The starting design was an antibody Fv, a paired heavy-chain and light-chain variable domain, modelled against a DUF6894 family protein from Bradyrhizobium. All structures and binding effects described here were computed rather than measured.

Target sequence: MTRYYFDLIGEVPARDFLGHECSSEMEAREHASFIAHRIGNEHPHFVKPGNQIAVREEGGDAFYQAPIALTSRSGHH

Starting design: VH: EVKLVESGGGLVQPGGSLSLSCAASGFTFSYYLMTWVRQPPGKALEWLALIQNELMGETTEYSASVKGRFTISRDNSQSILYLQMNALRAEDSATYYCTRDGQTDYTDGYWGQGTTLTVSS VL: DIQMTQSPASLSVSVGETVTITCRATKNVENDLAWYQQKQGRSPQLLVYAASNLADGVPSRFSGSGSGTQFSLRINSLQSEDFGNYYCQHNQNAPLTFGGGTKLEIK

Folding the sequences together gives this model.
Amino acid sequence: MTRYYFDLIGEVPARDFLGHECSSEMEAREHASFIAHRIGNEHPHFVKPGNQIAVREEGGDAFYQAPIALTSRSGHH
Amino acid sequence: EVKLVESGGGLVQPGGSLSLSCAASGFTFSYYLMTWVRQPPGKALEWLALIQNELMGETTEYSASVKGRFTISRDNSQSILYLQMNALRAEDSATYYCTRDGQTDYTDGYWGQGTTLTVSS
Amino acid sequence: DIQMTQSPASLSVSVGETVTITCRATKNVENDLAWYQQKQGRSPQLLVYAASNLADGVPSRFSGSGSGTQFSLRINSLQSEDFGNYYCQHNQNAPLTFGGGTKLEIK
């Protein structure tokens, strides 16, 4: 398990000081998408290209960004 | 102008409770992570707690010294930050500051003037 | 948790001297380090953010340097208004701990 941090980037930036334990980088990317969709669904005004969740390890640079987005019901198939 | 005004400090007995508030103005309060920091007389600054902005779910974290006894909360409609303090001890005597954390790398550094808590018999 | 060790604890110097205050983190905090000045009876004020960037309105005689675990605040040509307490604080992750402070006394 490695602790990853999920920072909000864009017009209302917010640093993640708590982090989340993930067993892999893939799990961390999935968690970033979960956060990004939660924000997009709850606050649709922030679904814009520059608003993203950036993923980093403790003491590291961001290595992945998930754009703030709505959860698509029709995204299957 | 950004303004933070703490209130609610006073004298309490050990084991007592007190609630602090911080009135915020001059900025969109719900966009900012907010913190409480305290300073006992003649001693160093001590970070106590944070509460995340609305977009990030208003998650909270506490220093070990107050976890389980203190609760940070916010009312975004009134732009007020709170600190509920229970099971107070003499070592909790301090000036308490509310602070706004910068949205990018501490660029703002805004602090209130502080409110003083004294815990004694 | 990341602890911040600040030194010296106090310093007595004359106007016009150059002083350096240091801060050491127990873990890598990259450049996530701020310096605050607190004059007696006042709230802390931000001097330096992200290790080396001066906050607005801070005189250029102040400078911050370092990264990782070792940081310094330097004050060139000390002025009488510079006396007071100085604190470092990291913001890598919670808890956002402060250093123990440095009391700067002007002789």
């Amino acid at each position: 398990m490695t602790r990853y941090y999920f920072d909000l980037i864009g017009e209302v930036p917010a640093r993640d000081f708590l982090g989340h334990e993930c067993s892999s980088e893939m799990e961390a990317r999935e968690h970033a998408s979960f956060i990004a969709h939660r924000i997009g669904n709850e606050h649709p005004h922030f679904v814009k290209p520059g608003n993203q969740i950036a993923v980093r390890e403790e003491g590291g640079d961001a290595f992945y960004q998930a754009p703030i987005a709505l959860t698509s019901r029709s995204g299957h198939h | 102008e950004v303004k933070l005004v703490e209130s609610g400090g006073g004298l309490v007995q050990p084991g007592g409770s007190l609630s602090l508030s911080c009135a915020a103005s001059g900025f969109t309060f719900s966009y900012y992570l907010m913190t409480w920091v305290r300073q006992p007389p003649g001693k160093a600054l001590e970070w106590l707690a944070l509460i995340q902005n609305e977009l990030m779910g208003e998650t909270t974290e506490y220093s070990a010294s107050v976890k389980g006894r203190f609760t940070i909360s916010r009312d975004n409609s009134q732009s007020i930050l709170y600190l509920q303090m229970n099971a107070l001890r003499a070592e909790d005597s301090a000036t308490y500051y509310c602070t706004r954390d910068g949205q990018t790398d501490y660029t703002d550094g805004y602090w209130g003037q502080g409110t003083t808590l004294t815990v004694s018999s | 948790d990341i602890q911040m060790t600040q030194s010296p604890a106090s310093l007595s110097v004359s106007v016009g001297e150059t002083v350096t205050i240091t801060c050491r983190a127990t873990k890598n905090v990259e450049n996530d380090l701020a310096w605050y000045q607190q004059k007696q009876g006042r709230s802390p004020q931000l001097l330096v953010y992200a290790a080396s960037n001066l906050a607005d309105g801070v005189p250029s005689r102040f400078s911050g340097s370092g990264s990782g675990t070792q940081f310094s605040l330097r004050i060139n040509s000390l002025q009488s208004e510079d006396f007071g307490n100085y604190y470092c604080q990291h913001n890598q992750n919670a808890p956002l701990t402060f250093g123990g402070g440095t009391k700067l006394e002007i002789k």

With residues numbered sequentially along each chain, the Fv sat around a target loop carrying R15 and F17. Heavy-chain L33 and L50 and light-chain N91, A94 and L96 surrounded F17. Light-chain D32 formed a salt bridge with R15, while heavy-chain Q52 hydrogen-bonded to its backbone. Nearby, heavy-chain L55 lay against target L8, V12, H43 and F46, and M56 also reached L8. Light-chain N93 and E30 met target Y5 and G59, respectively.

When introduced into this binder, heavy-chain D105Y improved predicted binding. Neither aspartate nor tyrosine at this CDR-H3 position held a steady contact with the target, so the contacts did not explain the gain. Removing a negative charge may have affected the loop or its surroundings. This design became the running best.

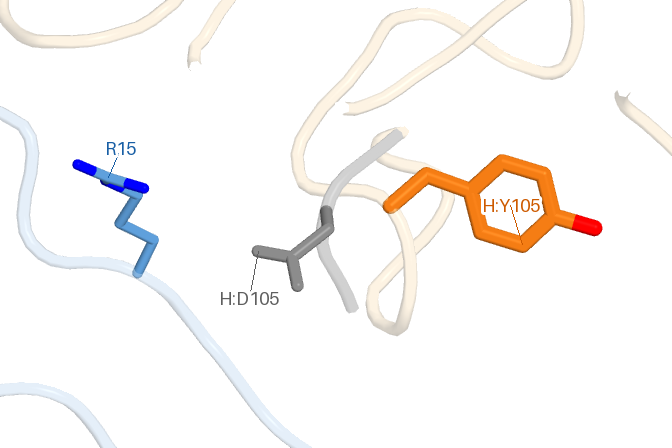
Heavy-chain D105Y is shown near target R15, with the old side chain gray, the new one orange and the target blue. Dashes in these pictures mark polar contacts in a single prediction; some don't hold up in repeat predictions, and the text doesn't count them.

The next change was heavy-chain T59P, and predicted affinity rose. Threonine at this CDR-H2 position had only grazed target L18, whereas proline rested against it. Proline's nonpolar ring suits a leucine neighbor and may also have steadied the loop. Light-chain Q92 gained a hydrogen bond to target R15 as well, and the change was carried forward.

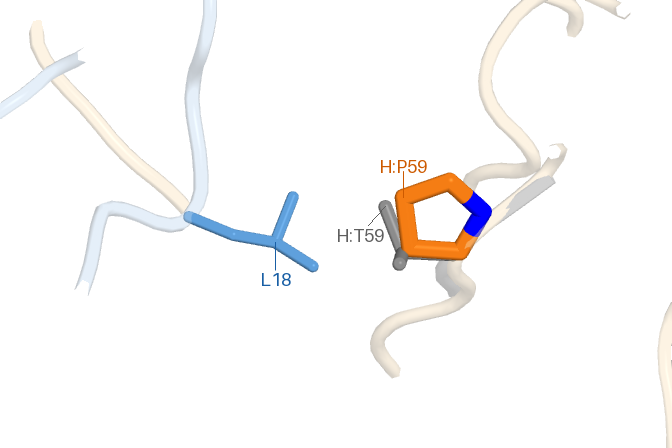
Heavy-chain T59P is shown with target L18.

After heavy-chain L33E, the binder showed a large loss in predicted affinity. This CDR-H1 position still touched target F17, but now set a carboxylate against the aromatic ring, probably at a high cost in lost hydration. Light-chain E30 gained contacts with target G60 and D61, but light-chain N93 lost its hydrogen bonds to Y5 and E58, and heavy-chain E54 left H43. Leucine was retained.

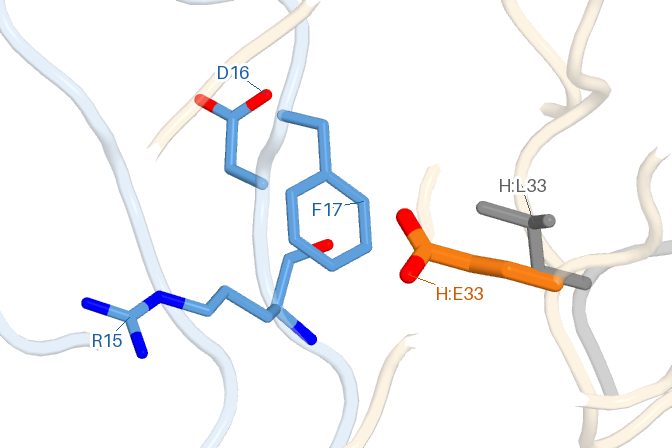
Heavy-chain L33E is shown with target R15, D16 and F17.

The result of light-chain N91W/N93H was improved predicted binding. Both positions lie in CDR-L3. Tryptophan kept the contact with target F17 and offered a much broader nonpolar face than asparagine, although heavy-chain L50 lost touch with that ring. Histidine lay against target Y5 and E58, keeping the hydrogen bond to E58 but not the one to Y5. This design could not divide the credit between the changes, and both entered the running best.

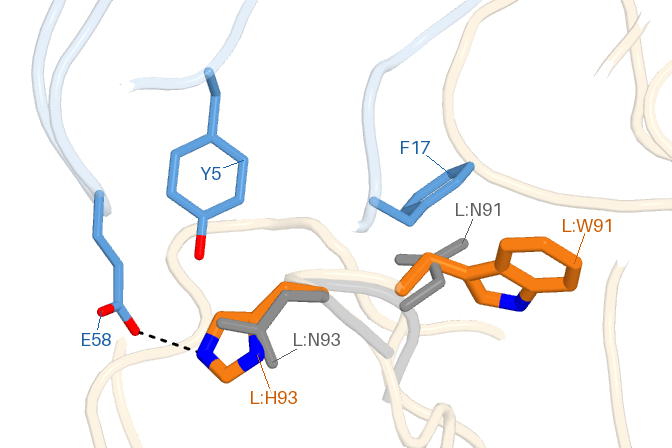
Light-chain N91W/N93H is shown with target Y5, F17 and E58.

Benchmarked against the running best, heavy-chain Y105I ranked about equally for predicted binding. Tyrosine had by now come within glancing reach of target P13 and R15, while isoleucine made no lasting contact. An aromatic ring therefore seemed unnecessary here, though Y105 stayed.

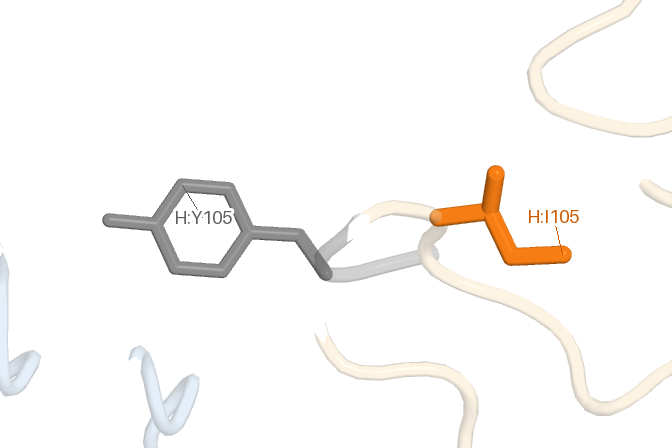
Heavy-chain Y105I is shown with the old binder laid onto the new pose and no target residue close enough to draw.

Introducing heavy-chain Y105N together with light-chain H93N had little effect on predicted binding. N105 made no steady target contact, and the restored N93 again hydrogen-bonded to both Y5 and E58. Barring effects that cancelled, this suggested that the earlier gains had come from removing heavy-chain D105 and adding light-chain W91. Neither change was kept.

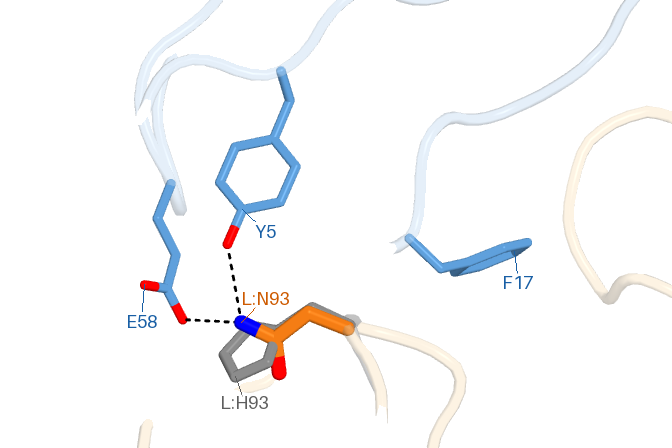
Light-chain H93N is shown with target Y5, F17 and E58.

The binder was next modified by heavy-chain Y31F/L55N, and its predicted affinity fell sharply. In CDR-H1, F31 kept tyrosine's contact with target V12 but lost F46. In CDR-H2, leucine had nestled among target L8, V12, H43 and F46, with a backbone hydrogen bond to R38; asparagine merely brushed these residues. Heavy-chain M56 also lost target I53, and P59 lost L18. A polar amide in a largely hydrophobic site was the likelier cause, although the changes were not separated. Both were discarded.

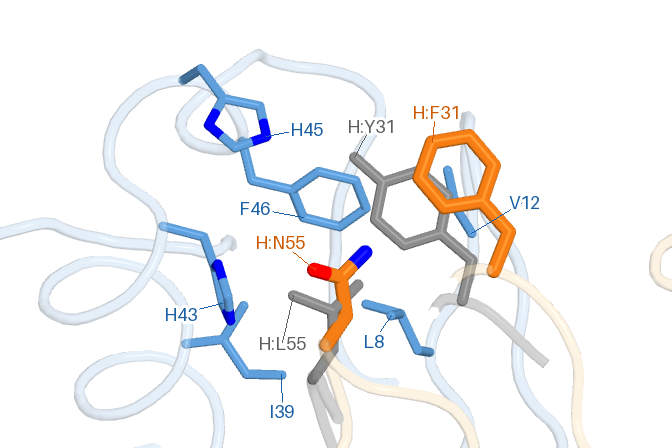
Heavy-chain Y31F/L55N is shown with target L8, V12, I39, H43, H45 and F46.

After light-chain E30G, predicted affinity was on a par with the running best. Glycine gave up this CDR-L1 position's contact with target G59. Light-chain Q92 gained a contact with E58, while heavy-chain L55 lost its backbone hydrogen bond to R38. The glutamate appeared dispensable, but remained in place.

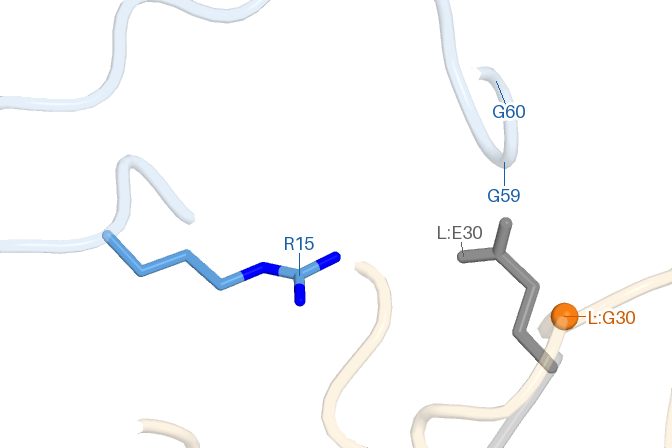
Light-chain E30G is shown with target R15, G59 and G60.

The outcome for heavy-chain L33K was much poorer predicted binding. Lysine touched target F17 just as leucine had, so the contacts alone did not account for the loss. Since glutamate had also fared badly, the position probably disfavored a charge of either sign in a sheltered space beside the ring. L33 was again retained.

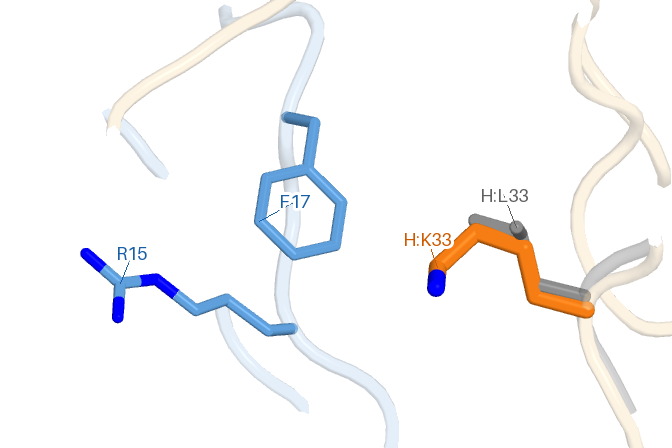
Heavy-chain L33K is shown with target R15 and F17.

Compared with the running best, heavy-chain Y31N ranked about the same for predicted binding. Asparagine kept the contact with target V12 and lost F46, as phenylalanine had. That loss was evidently affordable, which strengthened the inference that L55N had harmed the earlier pair. The running best kept Y31.

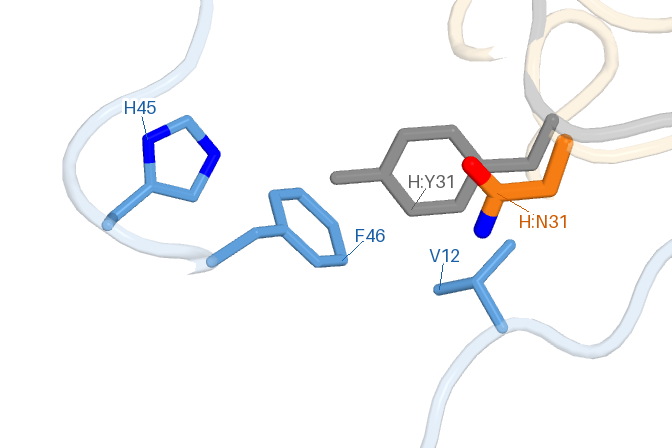
Heavy-chain Y31N is shown with target V12, H45 and F46.

When introduced together, heavy-chain N53F and light-chain W91D greatly impaired predicted binding. N53, in CDR-H2, had lightly touched target V12 and A14, and W91 had lain against F17. The new complex could not be placed reliably, so its contacts were unknown. Crowding by phenylalanine and the replacement of an aromatic face by a charge were both plausible causes. Neither change was adopted.

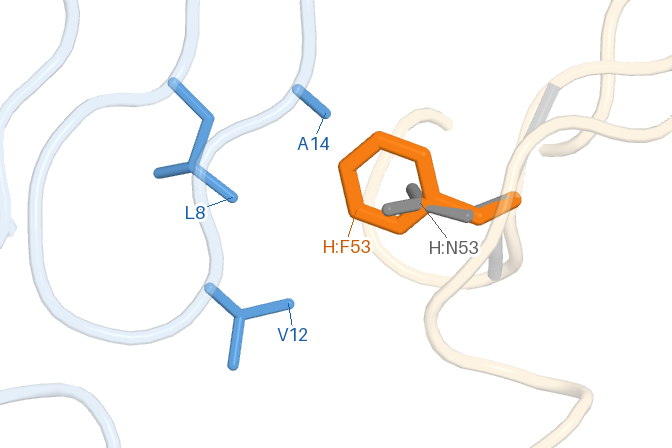
Heavy-chain N53F is shown with target L8, V12 and A14.

With heavy-chain Q52S, predicted affinity fell. Glutamine had reached from CDR-H2 to hydrogen-bond with the backbone of target R15, but serine made no steady contact, and heavy-chain M56 lost target I53. Serine can form hydrogen bonds too, yet was probably too short to span this gap. Glutamine stayed.

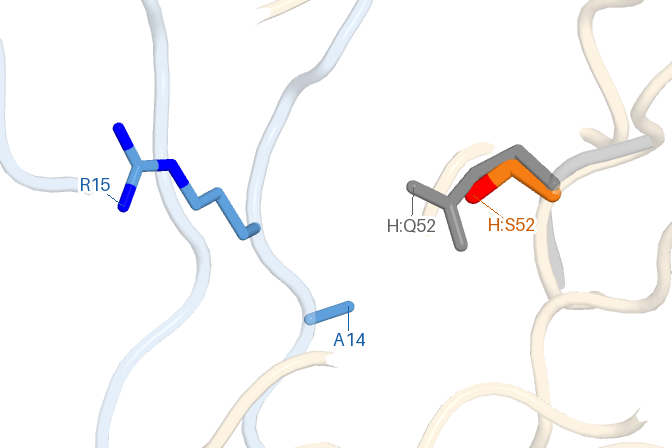
Heavy-chain Q52S is shown with target A14 and R15.

After light-chain H93S, the binder roughly matched the running best in predicted affinity. Serine still touched target Y5 and hydrogen-bonded to E58, though it lacked histidine's wider contact with the glutamate. A small polar side chain seemed sufficient, again pointing to W91 as the source of the earlier CDR-L3 gain. H93 remained.

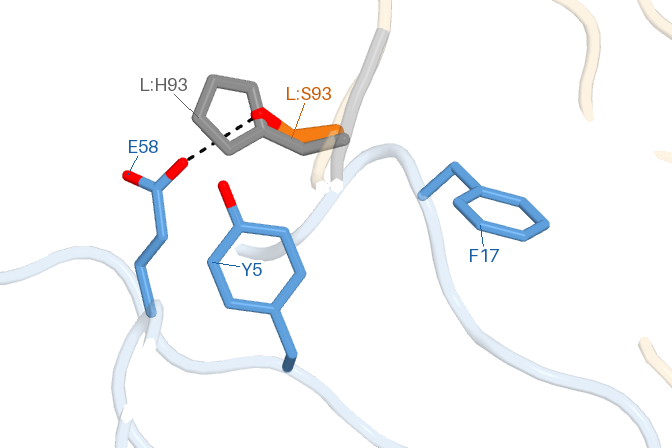
Light-chain H93S is shown with target Y5, F17 and E58.

The result of heavy-chain M56V was far weaker predicted binding. Methionine had extended from CDR-H2 to target L8, I35 and I53. Valine kept L8 and met A14, but reached neither isoleucine. The backbone hydrogen bond to R38 passed from heavy-chain position 55 to 56, and heavy-chain L50 and P59 both lost target L18, suggesting that the loop had shifted. This site apparently needed length and flexibility as well as hydrophobicity, and methionine was retained.

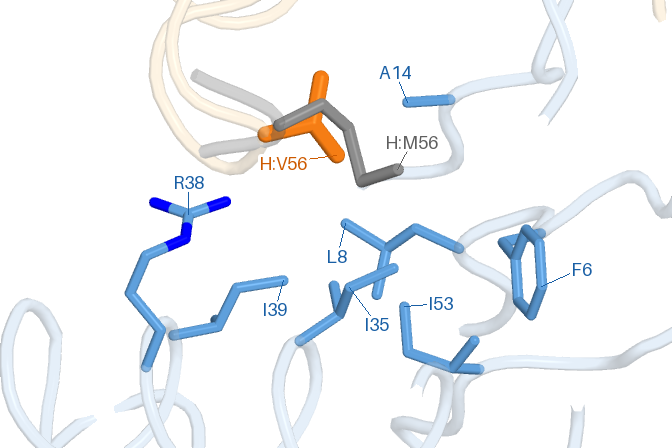
Heavy-chain M56V is shown with target F6, L8, A14, I35, R38, I39 and I53.

Set against the running best, light-chain L96R ranked about equally for predicted binding. Arginine preserved this CDR-L3 position's contact with target F17. Light-chain W91 gained a backbone hydrogen bond to R15, and Q92 a contact with E58. Unlike heavy-chain position 33, this neighbor of F17 tolerated a charge, perhaps because arginine could lie along the ring with its tip exposed. The change was not carried forward.

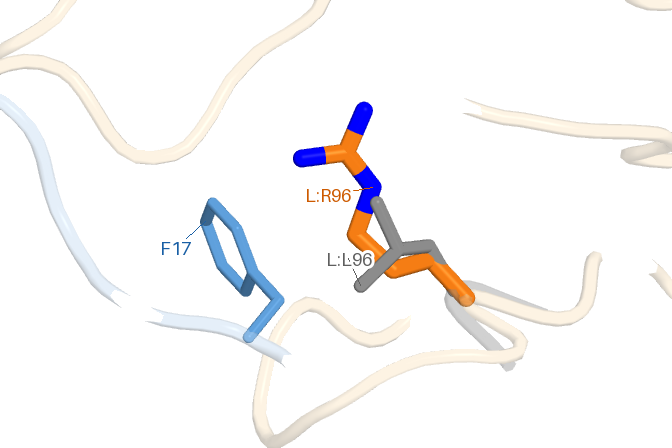
Light-chain L96R is shown with target F17.

When introduced into the binder, heavy-chain E54Q left predicted binding essentially unchanged. Glutamate and glutamine at this CDR-H2 position both lay against target H43, so the contact did not seem to depend on charge. E54 was kept.

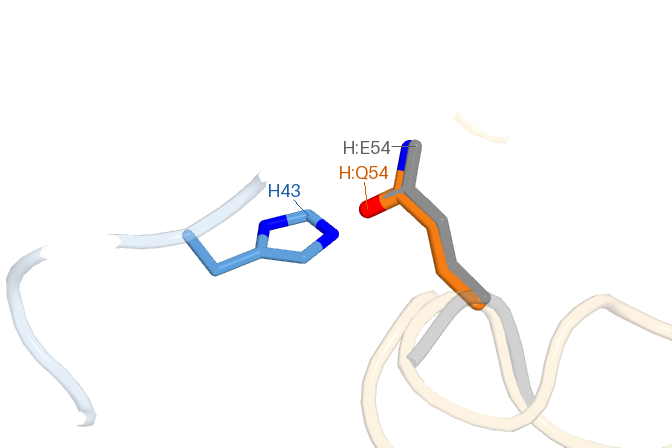
Heavy-chain E54Q is shown with target H43.

The best design overall combined heavy-chain T59P/D105Y with light-chain N91W/N93H. It ranked far above the starting design for predicted binding, and its interface was modelled with confidence.

Final design: VH: EVKLVESGGGLVQPGGSLSLSCAASGFTFSYYLMTWVRQPPGKALEWLALIQNELMGEPTEYSASVKGRFTISRDNSQSILYLQMNALRAEDSATYYCTRDGQTYYTDGYWGQGTTLTVSS VL: DIQMTQSPASLSVSVGETVTITCRATKNVENDLAWYQQKQGRSPQLLVYAASNLADGVPSRFSGSGSGTQFSLRINSLQSEDFGNYYCQHWQHAPLTFGGGTKLEIK

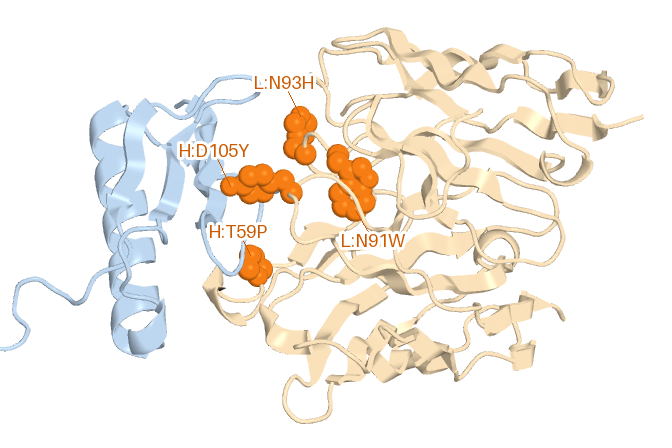
The whole final complex is shown with the target pale blue, the binder pale orange and the side chains that differ from the start as orange spheres.

Taken together, the predictions favored a binder that covered two largely hydrophobic sites. Around target F17, they favored nonpolar leucine at heavy-chain 33 and, by inference, a large aromatic at light-chain 91, with proline at heavy-chain 59 against neighboring L18. Around target L8, they favored a long, flexible methionine at heavy-chain 56 to reach I35 and I53, and probably leucine at heavy-chain 55 to meet V12, H43 and F46. Heavy-chain 52 did better with a polar side chain long enough to reach the R15 backbone. The light-chain D32 salt bridge to R15 was present in the final design, but its value went untested.

Heavy-chain 31 and 54 and light-chain 30, 93 and 96 tolerated the alternatives tried, and heavy-chain 105 accepted several uncharged residues in preference to aspartate. The predictions argued against a charge at heavy-chain 33 and against shortening heavy-chain 52 or 56. Less certainly, because these changes came in pairs, they also disfavored a polar residue at heavy-chain 55, and bulk at heavy-chain 53 combined with an acid at light-chain 91.